Student: A tyrosine sits on a strand in the middle of this site, with an aspartate and an arginine nearby. The target is a bacterial DUF2283 domain-containing protein, and the binder is a nanobody, with both chains numbered sequentially.

The target sequence is MTLAKIDLSLYTQLVTNIKHLPSQDFYLSYDAKADVVYINFQNPAASADDSELTHDDVIIRYNKHDEIIGLTILHASKR

The starting nanobody is QVQLVESGGGLVQAGGSLRLSCAASGFTGYPLLMAWYRQAPGKEREWVAAILASKGTTRYADSVKGRFTISRDNAKNTVYLQMNSLKPEDTAVYYCNVLVVLGDGLQKNYWGQGTQVTVSA

Folding the sequences together gives this model.
Amino acid sequence: MTLAKIDLSLYTQLVTNIKHLPSQDFYLSYDAKADVVYINFQNPAASADDSELTHDDVIIRYNKHDEIIGLTILHASKR
Amino acid sequence: QVQLVESGGGLVQAGGSLRLSCAASGFTGYPLLMAWYRQAPGKEREWVAAILASKGTTRYADSVKGRFTISRDNAKNTVYLQMNSLKPEDTAVYYCNVLVVLGDGLQKNYWGQGTQVTVSA
């Protein structure tokens, strides 16, 4: 990738709601083959004690204290 | 090493049924989500159905709702797809997909090699 080809408006739009996020640090990756976004709120990522699949096709992962430690966003590009 | 082995594909006439199976082995974490995808010639791979390994919550693409049923056997790390009322439009290579939470807490998708399903008119 060359830096001369970056559309900066995509990235500034991405951070529009940054003040409302529950953590100042989070780790995001995208698996294009499955069309899934992983968001982890810890580094290193933690193992979950529980998970749920919402009706909006998001898997929420929780630790043993019922704190959210990550999200797995299915069908990420179709939203 | 991680292996996903699909079986149950074949040739069937429209209106018929097939049952796909996918056995997963060789990973050190645990399954989070198991799914089936399909890809017809000249088309993009599309999601078909998914099941949350822990609670068994299921989701289906609109094109298969009411005809296909996903299920799993956690003791065998196996996911199934019961396909009823098959249509020629269901013709595709069907891929098993397992999203695993690894020992370090990171997530990784594993894919099978695919099994051909052909539905004749």

Tutor: That tyrosine is the target's Tyr38. All the structures and binding effects here are computed, and only experiments could confirm them.

Student: What happens with glutamine 107 to glutamate and asparagine 109 to isoleucine, both in the binder's CDR3?

Tutor: The mutant comes out ahead in the prediction and becomes the current lead. Glu107 keeps glutamine's contacts with the target's Tyr38, Arg61 and Thr72, and its negative charge adds a salt bridge to Arg61. Ile109 trades hydrogen bonds to the target's Asp31 and Tyr38 for nonpolar contact with Val36 and Tyr38. Either change could be responsible.

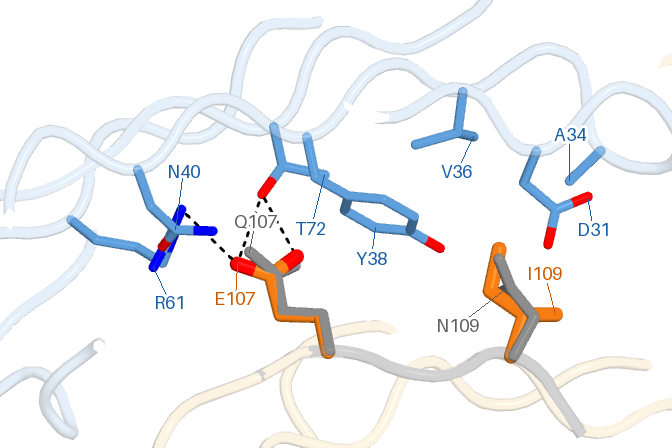
Glutamine 107 to glutamate and asparagine 109 to isoleucine near the target's Tyr38 and Arg61, with old side chains gray, new ones orange and target residues blue. In every panel, a dashed line is a polar contact in that particular model; only those that persist from model to model count as bonds in the text.

Student: What about leucine 33 to methionine in CDR1, with alanine 53 to valine in CDR2?

Tutor: Predicted affinity is higher, so both carry forward. Met33 lies against the target's Ile59 and Leu74, as leucine does, and position 53 makes no lasting contact either way. Flexible methionine may fit that hydrophobic patch better, but the contacts don't clearly explain the gain.

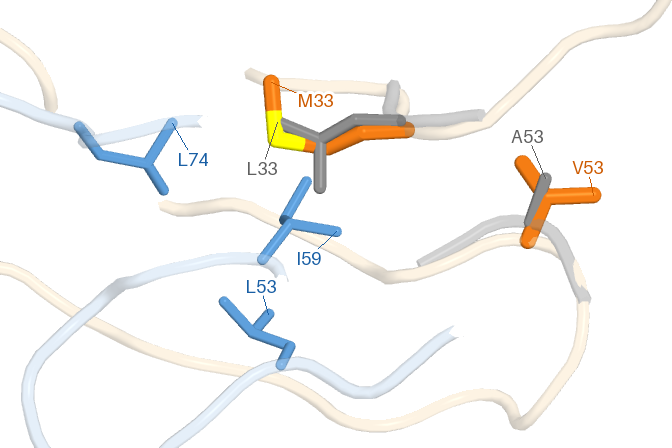
Leucine 33 to methionine and alanine 53 to valine, with the target's Leu53, Ile59 and Leu74.

Student: And glycine 105 to asparagine with leucine 106 to glutamine, in CDR3?

Tutor: The pair is predicted to be neutral, and the current lead stays. Asn105 hydrogen-bonds to the target's Arg61, which glycine only grazes, but Glu107 loses its packing against that arginine and Gln106 gives up leucine's faint contacts. These shifts may cancel.

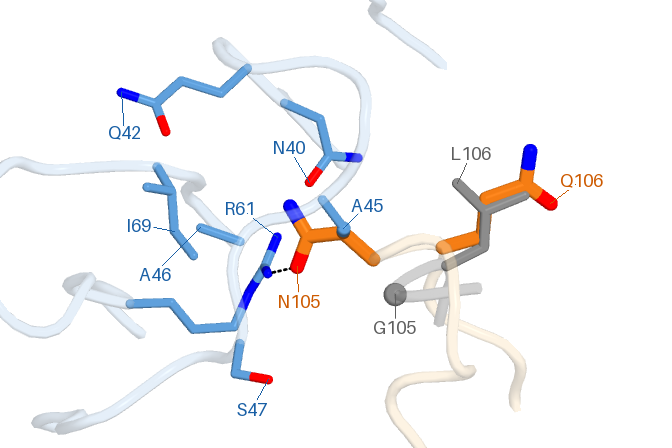
Glycine 105 to asparagine and leucine 106 to glutamine, near the target's Asn40, Ala45 and Arg61.

Student: Suppose we take leucine 52 to isoleucine in CDR2, and glycine 105 to lysine.

Tutor: That mutant is far less likely to bind, by the model, and cannot be placed reliably. In the current lead, Leu52 rests against the target's Glu52, Leu53 and Ile59. Isoleucine's earlier branching might fit poorly there, or Lys105 might repel the target's Arg61, but both are guesses.

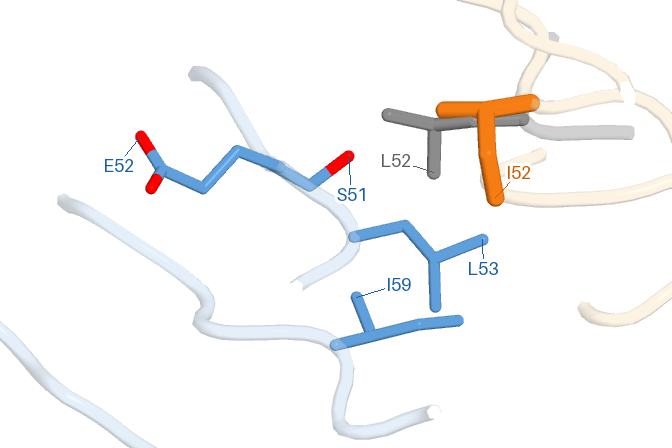
Leucine 52 to isoleucine, beside the target's Glu52, Leu53 and Ile59.

Student: How about glycine 103 to glutamate with glycine 105 to asparagine, in CDR3?

Tutor: This is predicted to be beneficial and becomes the current lead. Where glycine only brushes the target's loop, Asn105 settles against Ala45, Ala46 and Ser47 and hydrogen-bonds to the Ala45 backbone. Position 103 has no stable contact before or after. Asn105 also appears in the neutral mutant, so its value may depend on its neighbors.

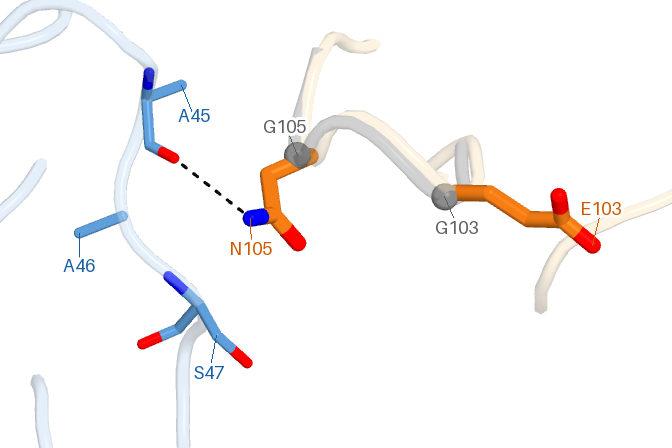
Glycine 103 to glutamate and glycine 105 to asparagine, with the target's Ala45, Ala46 and Ser47.

Student: What does CDR2 make of leucine 52 to arginine and threonine 57 to isoleucine?

Tutor: Predicted affinity is much lower, and the binding position is uncertain. Both original residues touch the target's Leu53. Arginine could in principle pair with the target's Glu52, but it would bring charge to a largely hydrophobic spot. Ile57 may share the blame.

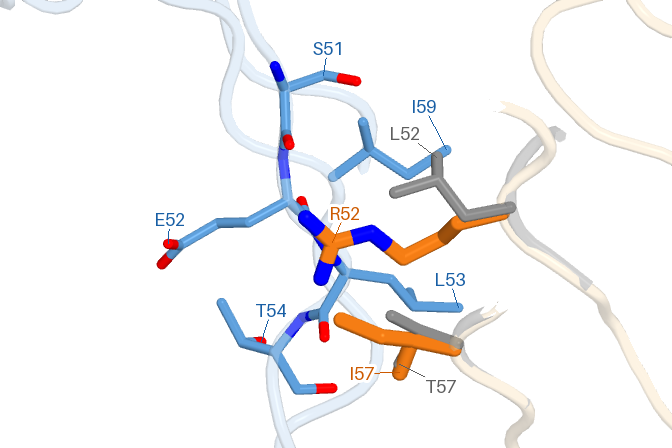
Leucine 52 to arginine and threonine 57 to isoleucine, laid onto the earlier pose near the target's Glu52, Leu53 and Ile59.

Student: Take tyrosine 30 to glutamine in CDR1 and leucine 99 to phenylalanine in CDR3.

Tutor: The mutant falls far behind in the prediction. Gln30 loses tyrosine's light touch on the target's Ala48. Phe99 reaches the target's Val36, Thr72 and Leu74 but abandons leucine's contact with Tyr38, which suggests that a ring sits awkwardly here.

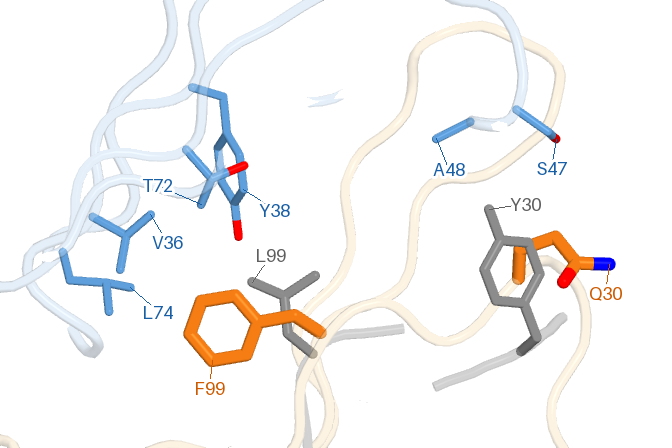
Leucine 99 to phenylalanine and tyrosine 30 to glutamine, with the target's Val36, Tyr38, Ala48 and Leu74.

Student: And glutamate 107 to isoleucine with isoleucine 109 to leucine?

Tutor: Together they are predicted to be strongly deleterious. Ile107 still leans on the target's Tyr38 and Arg61, but it can form neither the salt bridge nor the hydrogen bond to Thr72. Position 109 touches the target only lightly either way, so the lost polar bonds are the likelier cause.

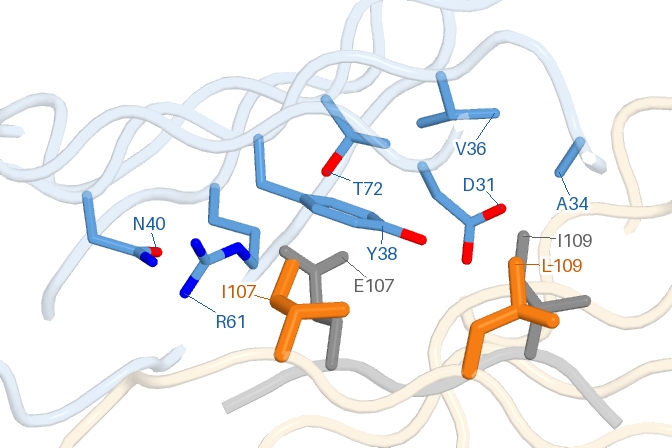
Glutamate 107 to isoleucine and isoleucine 109 to leucine, near the target's Tyr38, Arg61 and Thr72.

Student: What about aspartate 104 to isoleucine and asparagine 105 to tyrosine, in CDR3?

Tutor: Predicted affinity is lower. Ile104 spreads over the target's Ala46, Ser47, Ala48 and Ile69, whereas aspartate only skims Ala45. Tyr105 leaves asparagine's site for the target's Tyr27 and the stretch from Asn40 to Asn43, while Glu107 loses its bond to Thr72. The new contacts apparently don't repay the displaced ones.

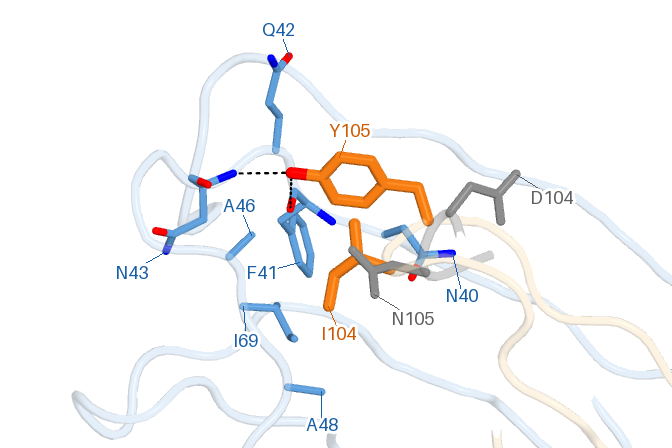
Aspartate 104 to isoleucine and asparagine 105 to tyrosine, with the old binder laid onto the new pose near the target's Phe41, Ala46 and Ile69.

Student: How does alanine 50 to phenylalanine in CDR2 fare with glutamate 107 to tryptophan?

Tutor: By the model, the mutant is much less likely to bind. Phe50 presses on the target's Leu53 and Leu74 more than alanine does, but the binder's Leu52 loses Leu53, perhaps through crowding. Trp107 turns toward the target's Ser29 and Asp31, keeping Tyr38 but giving up Arg61 and Thr72.

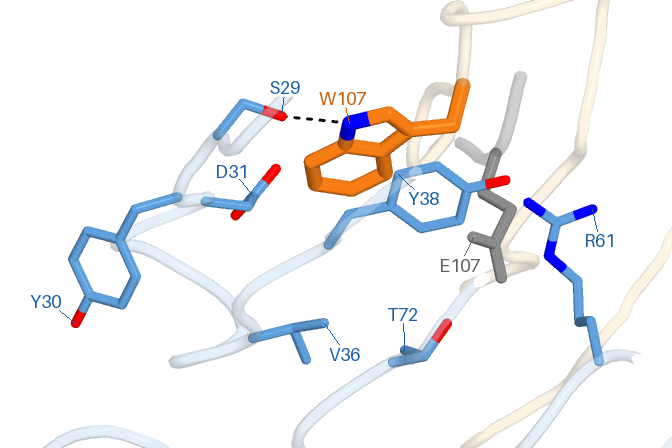
Glutamate 107 to tryptophan, among the target's Ser29, Asp31, Tyr38 and Arg61.

Student: And leucine 32 to asparagine in CDR1, with aspartate 104 to glutamate?

Tutor: It comes out well behind in the prediction. Asn32 swaps nonpolar contact with the target's Ile59 for a hydrogen bond to Ser51, probably a poor trade. Glu104 stays as peripheral as aspartate. Elsewhere, Leu99 loses the target's Tyr38, and Asn105 its bond to Ala45.

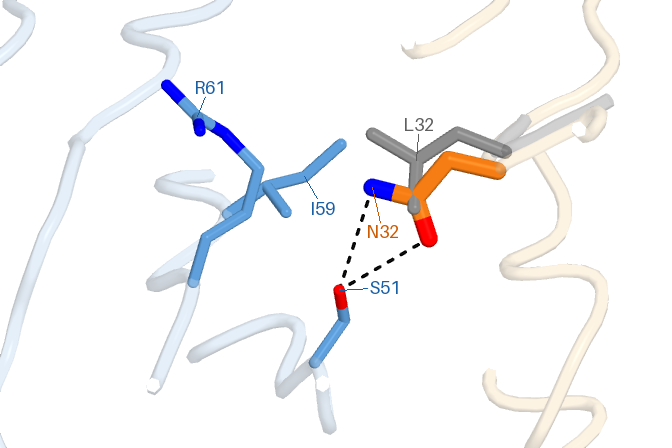
Leucine 32 to asparagine, near the target's Ser51, Ile59 and Arg61.

Student: What follows from leucine 52 to valine and leucine 106 to isoleucine?

Tutor: The pair is predicted to be deleterious. Val52 keeps the target's Leu53 but loses Glu52 and Ile59, presumably because it is too short. Position 106 hardly meets the target with either side chain.

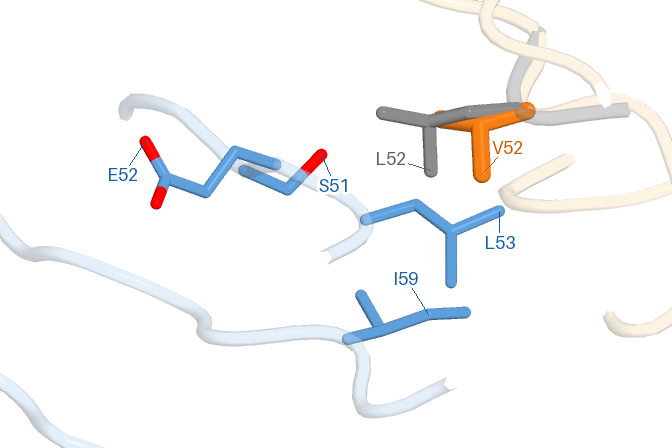
Leucine 52 to valine, with the target's Glu52, Leu53 and Ile59.

Student: Consider aspartate 104 to proline with glutamate 107 to threonine.

Tutor: Predicted affinity drops sharply, and no dependable arrangement of the complex emerges. Threonine cannot replace glutamate's salt bridge to the target's Arg61, and proline could distort CDR3, though neither explanation is certain.

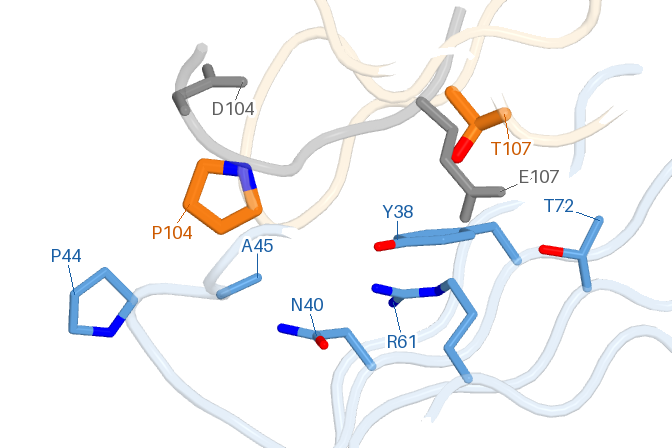
Aspartate 104 to proline and glutamate 107 to threonine, near the target's Ala45, Arg61 and Thr72.

Student: And leucine 99 to tyrosine with leucine 106 to isoleucine?

Tutor: That mutant lands far behind in the prediction. Tyr99 keeps the target's Tyr38, reaches Ile59 and hydrogen-bonds to Thr72, while Ile106 makes no sustained contact. However, the binder's Leu32 loses Ile59, so the larger ring may be displacing a useful neighbor.

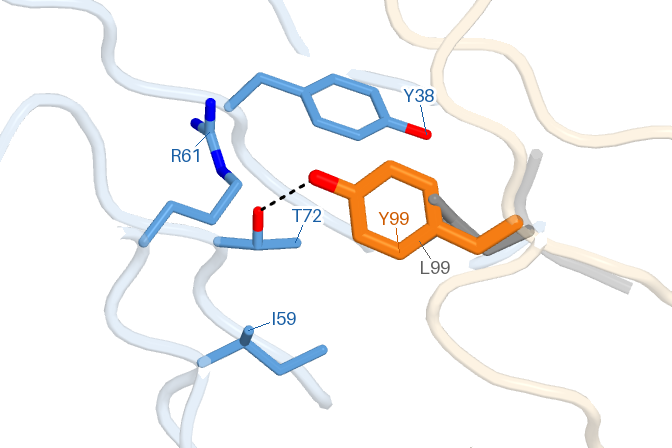
Leucine 99 to tyrosine, among the target's Tyr38, Ile59 and Thr72.

Student: What about leucine 99 to valine with leucine 106 to serine?

Tutor: This one is less likely to bind, by the model. Val99 scarcely reaches the target's Tyr38, and Ser106 drops leucine's faint contacts with Asn40 and Ala45. Taken with the aromatic mutants, this suggests that leucine's size suits position 99.

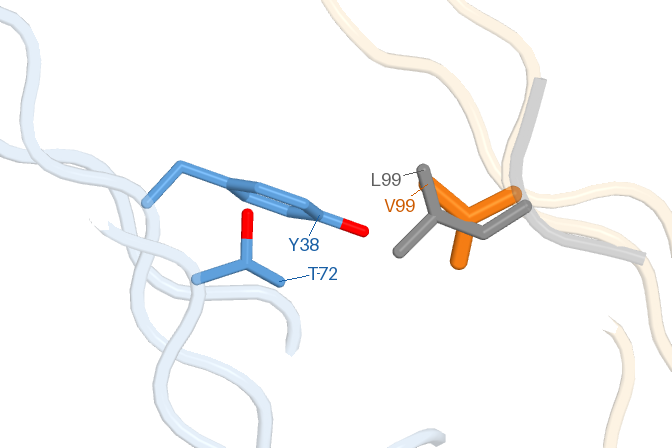
Leucine 99 to valine, beside the target's Tyr38 and Thr72.

Student: How do leucine 32 to isoleucine and aspartate 104 to leucine do?

Tutor: They are predicted to be strongly deleterious. Ile32 keeps the target's Ile59 and adds Arg61, and Leu104 only grazes Ala45, as aspartate does. The binder's Trp47 loses the target's Asp57, and its Arg59 loses His55, but the contacts hardly explain so large a drop.

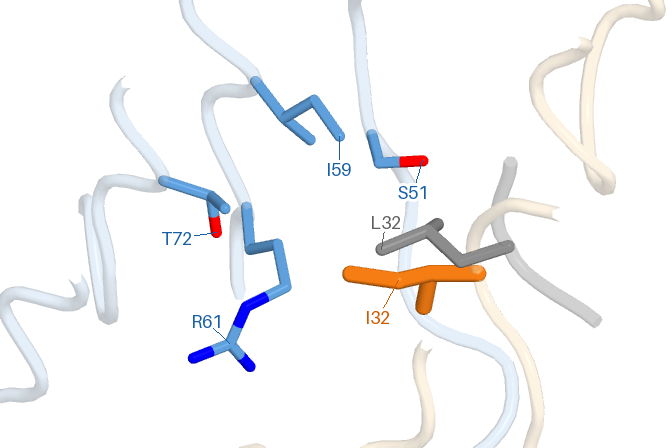
Leucine 32 to isoleucine, with the target's Ile59, Arg61 and Thr72.

Student: What if we take methionine 33 to leucine and isoleucine 109 to asparagine, their starting residues?

Tutor: Predicted affinity is much lower. Leu33 still meets the target's Ile59 and Leu74, and Asn109 regains hydrogen bonds to Asp31 and Tyr38, which isoleucine touches only lightly. Those bonds may not repay the cost of stripping water from polar groups. At least one of Met33 and Ile109 seems to matter, but we can't say which.

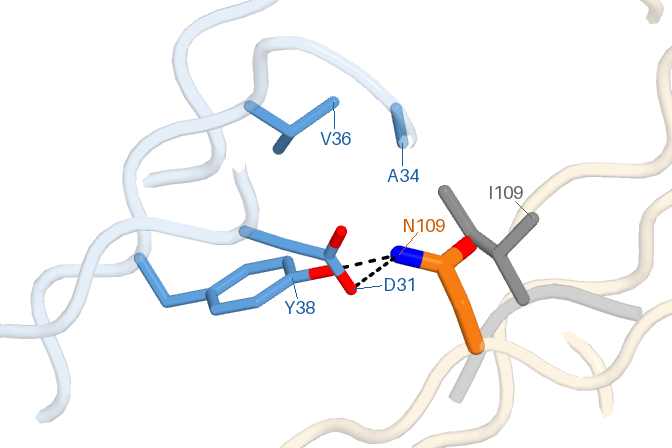
Isoleucine 109 to asparagine, near the target's Asp31, Val36 and Tyr38.

Student: And leucine 32 to isoleucine with aspartate 104 to threonine?

Tutor: The mutant comes out far behind in the prediction. Here Ile32 leaves the target's Ile59 for Arg61, and Thr104 loses aspartate's slight contact with Ala45. Leucine's shape may fit position 32 better, but every change there comes with one at 104, so the effects can't be separated.

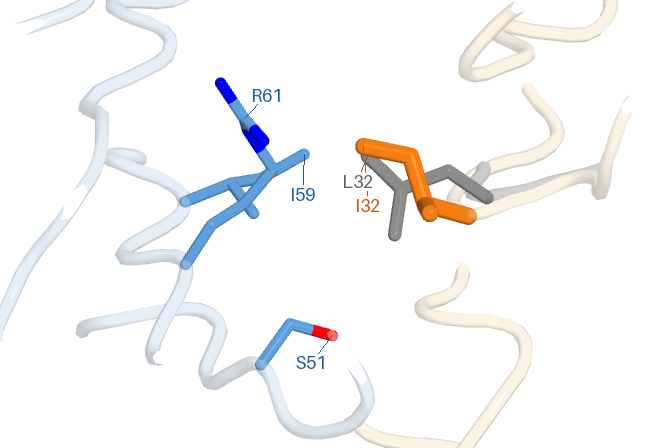
Leucine 32 to isoleucine, beside the target's Ser51, Ile59 and Arg61.

Student: Which design is best overall?

Tutor: The current lead, which carries Met33, Val53, Glu103, Asn105, Glu107 and Ile109. It comes out far ahead of the start in the prediction, with a confidently modelled interface.

Its sequence is QVQLVESGGGLVQAGGSLRLSCAASGFTGYPLMMAWYRQAPGKEREWVAAILVSKGTTRYADSVKGRFTISRDNAKNTVYLQMNSLKPEDTAVYYCNVLVVLEDNLEKIYWGQGTQVTVSA

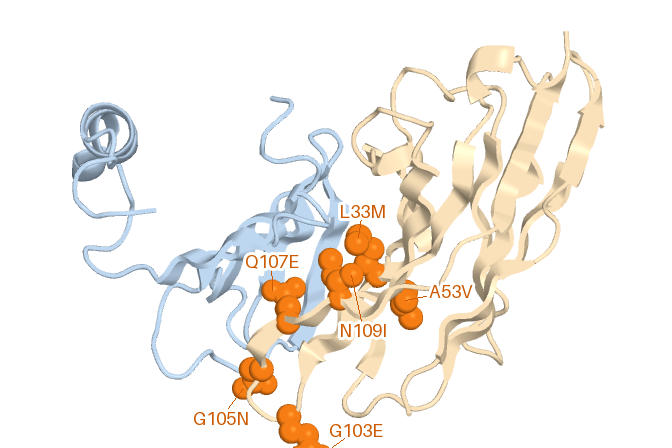
The final complex, with the target pale blue, the binder pale orange and side chains that differ from the start as orange spheres.

Student: So what does this target want from a binder?

Tutor: The predictions favor medium-sized hydrophobic side chains over its strands: the binder's Leu32, Met33 and Leu52 around the target's Ile59, Leu99 against Tyr38, and Ile109 nearby. They favor glutamate at 107, facing the target's Arg61 and Thr72, and asparagine at 105, alongside Glu103, for the loop from Ala45 to Ser47.

Around that core, the binder's Lys55, Arg59 and Glu44 pair with the target's Asp50, Asp57 and Lys78, while its framework residues Tyr37, Trp47 and Trp111 add packing.

The predictions argue against rings at 99, 105 or 107, shorter or beta-branched replacements for the leucines at 32, 52 and 99, polar groups at 32 or 52, and removing the charge at 107. Asp104 also seems best left alone, despite its slight contact. Since the changes come in pairs, each preference is an inference, but the predictions consistently favor preserving this fit over adding bulk.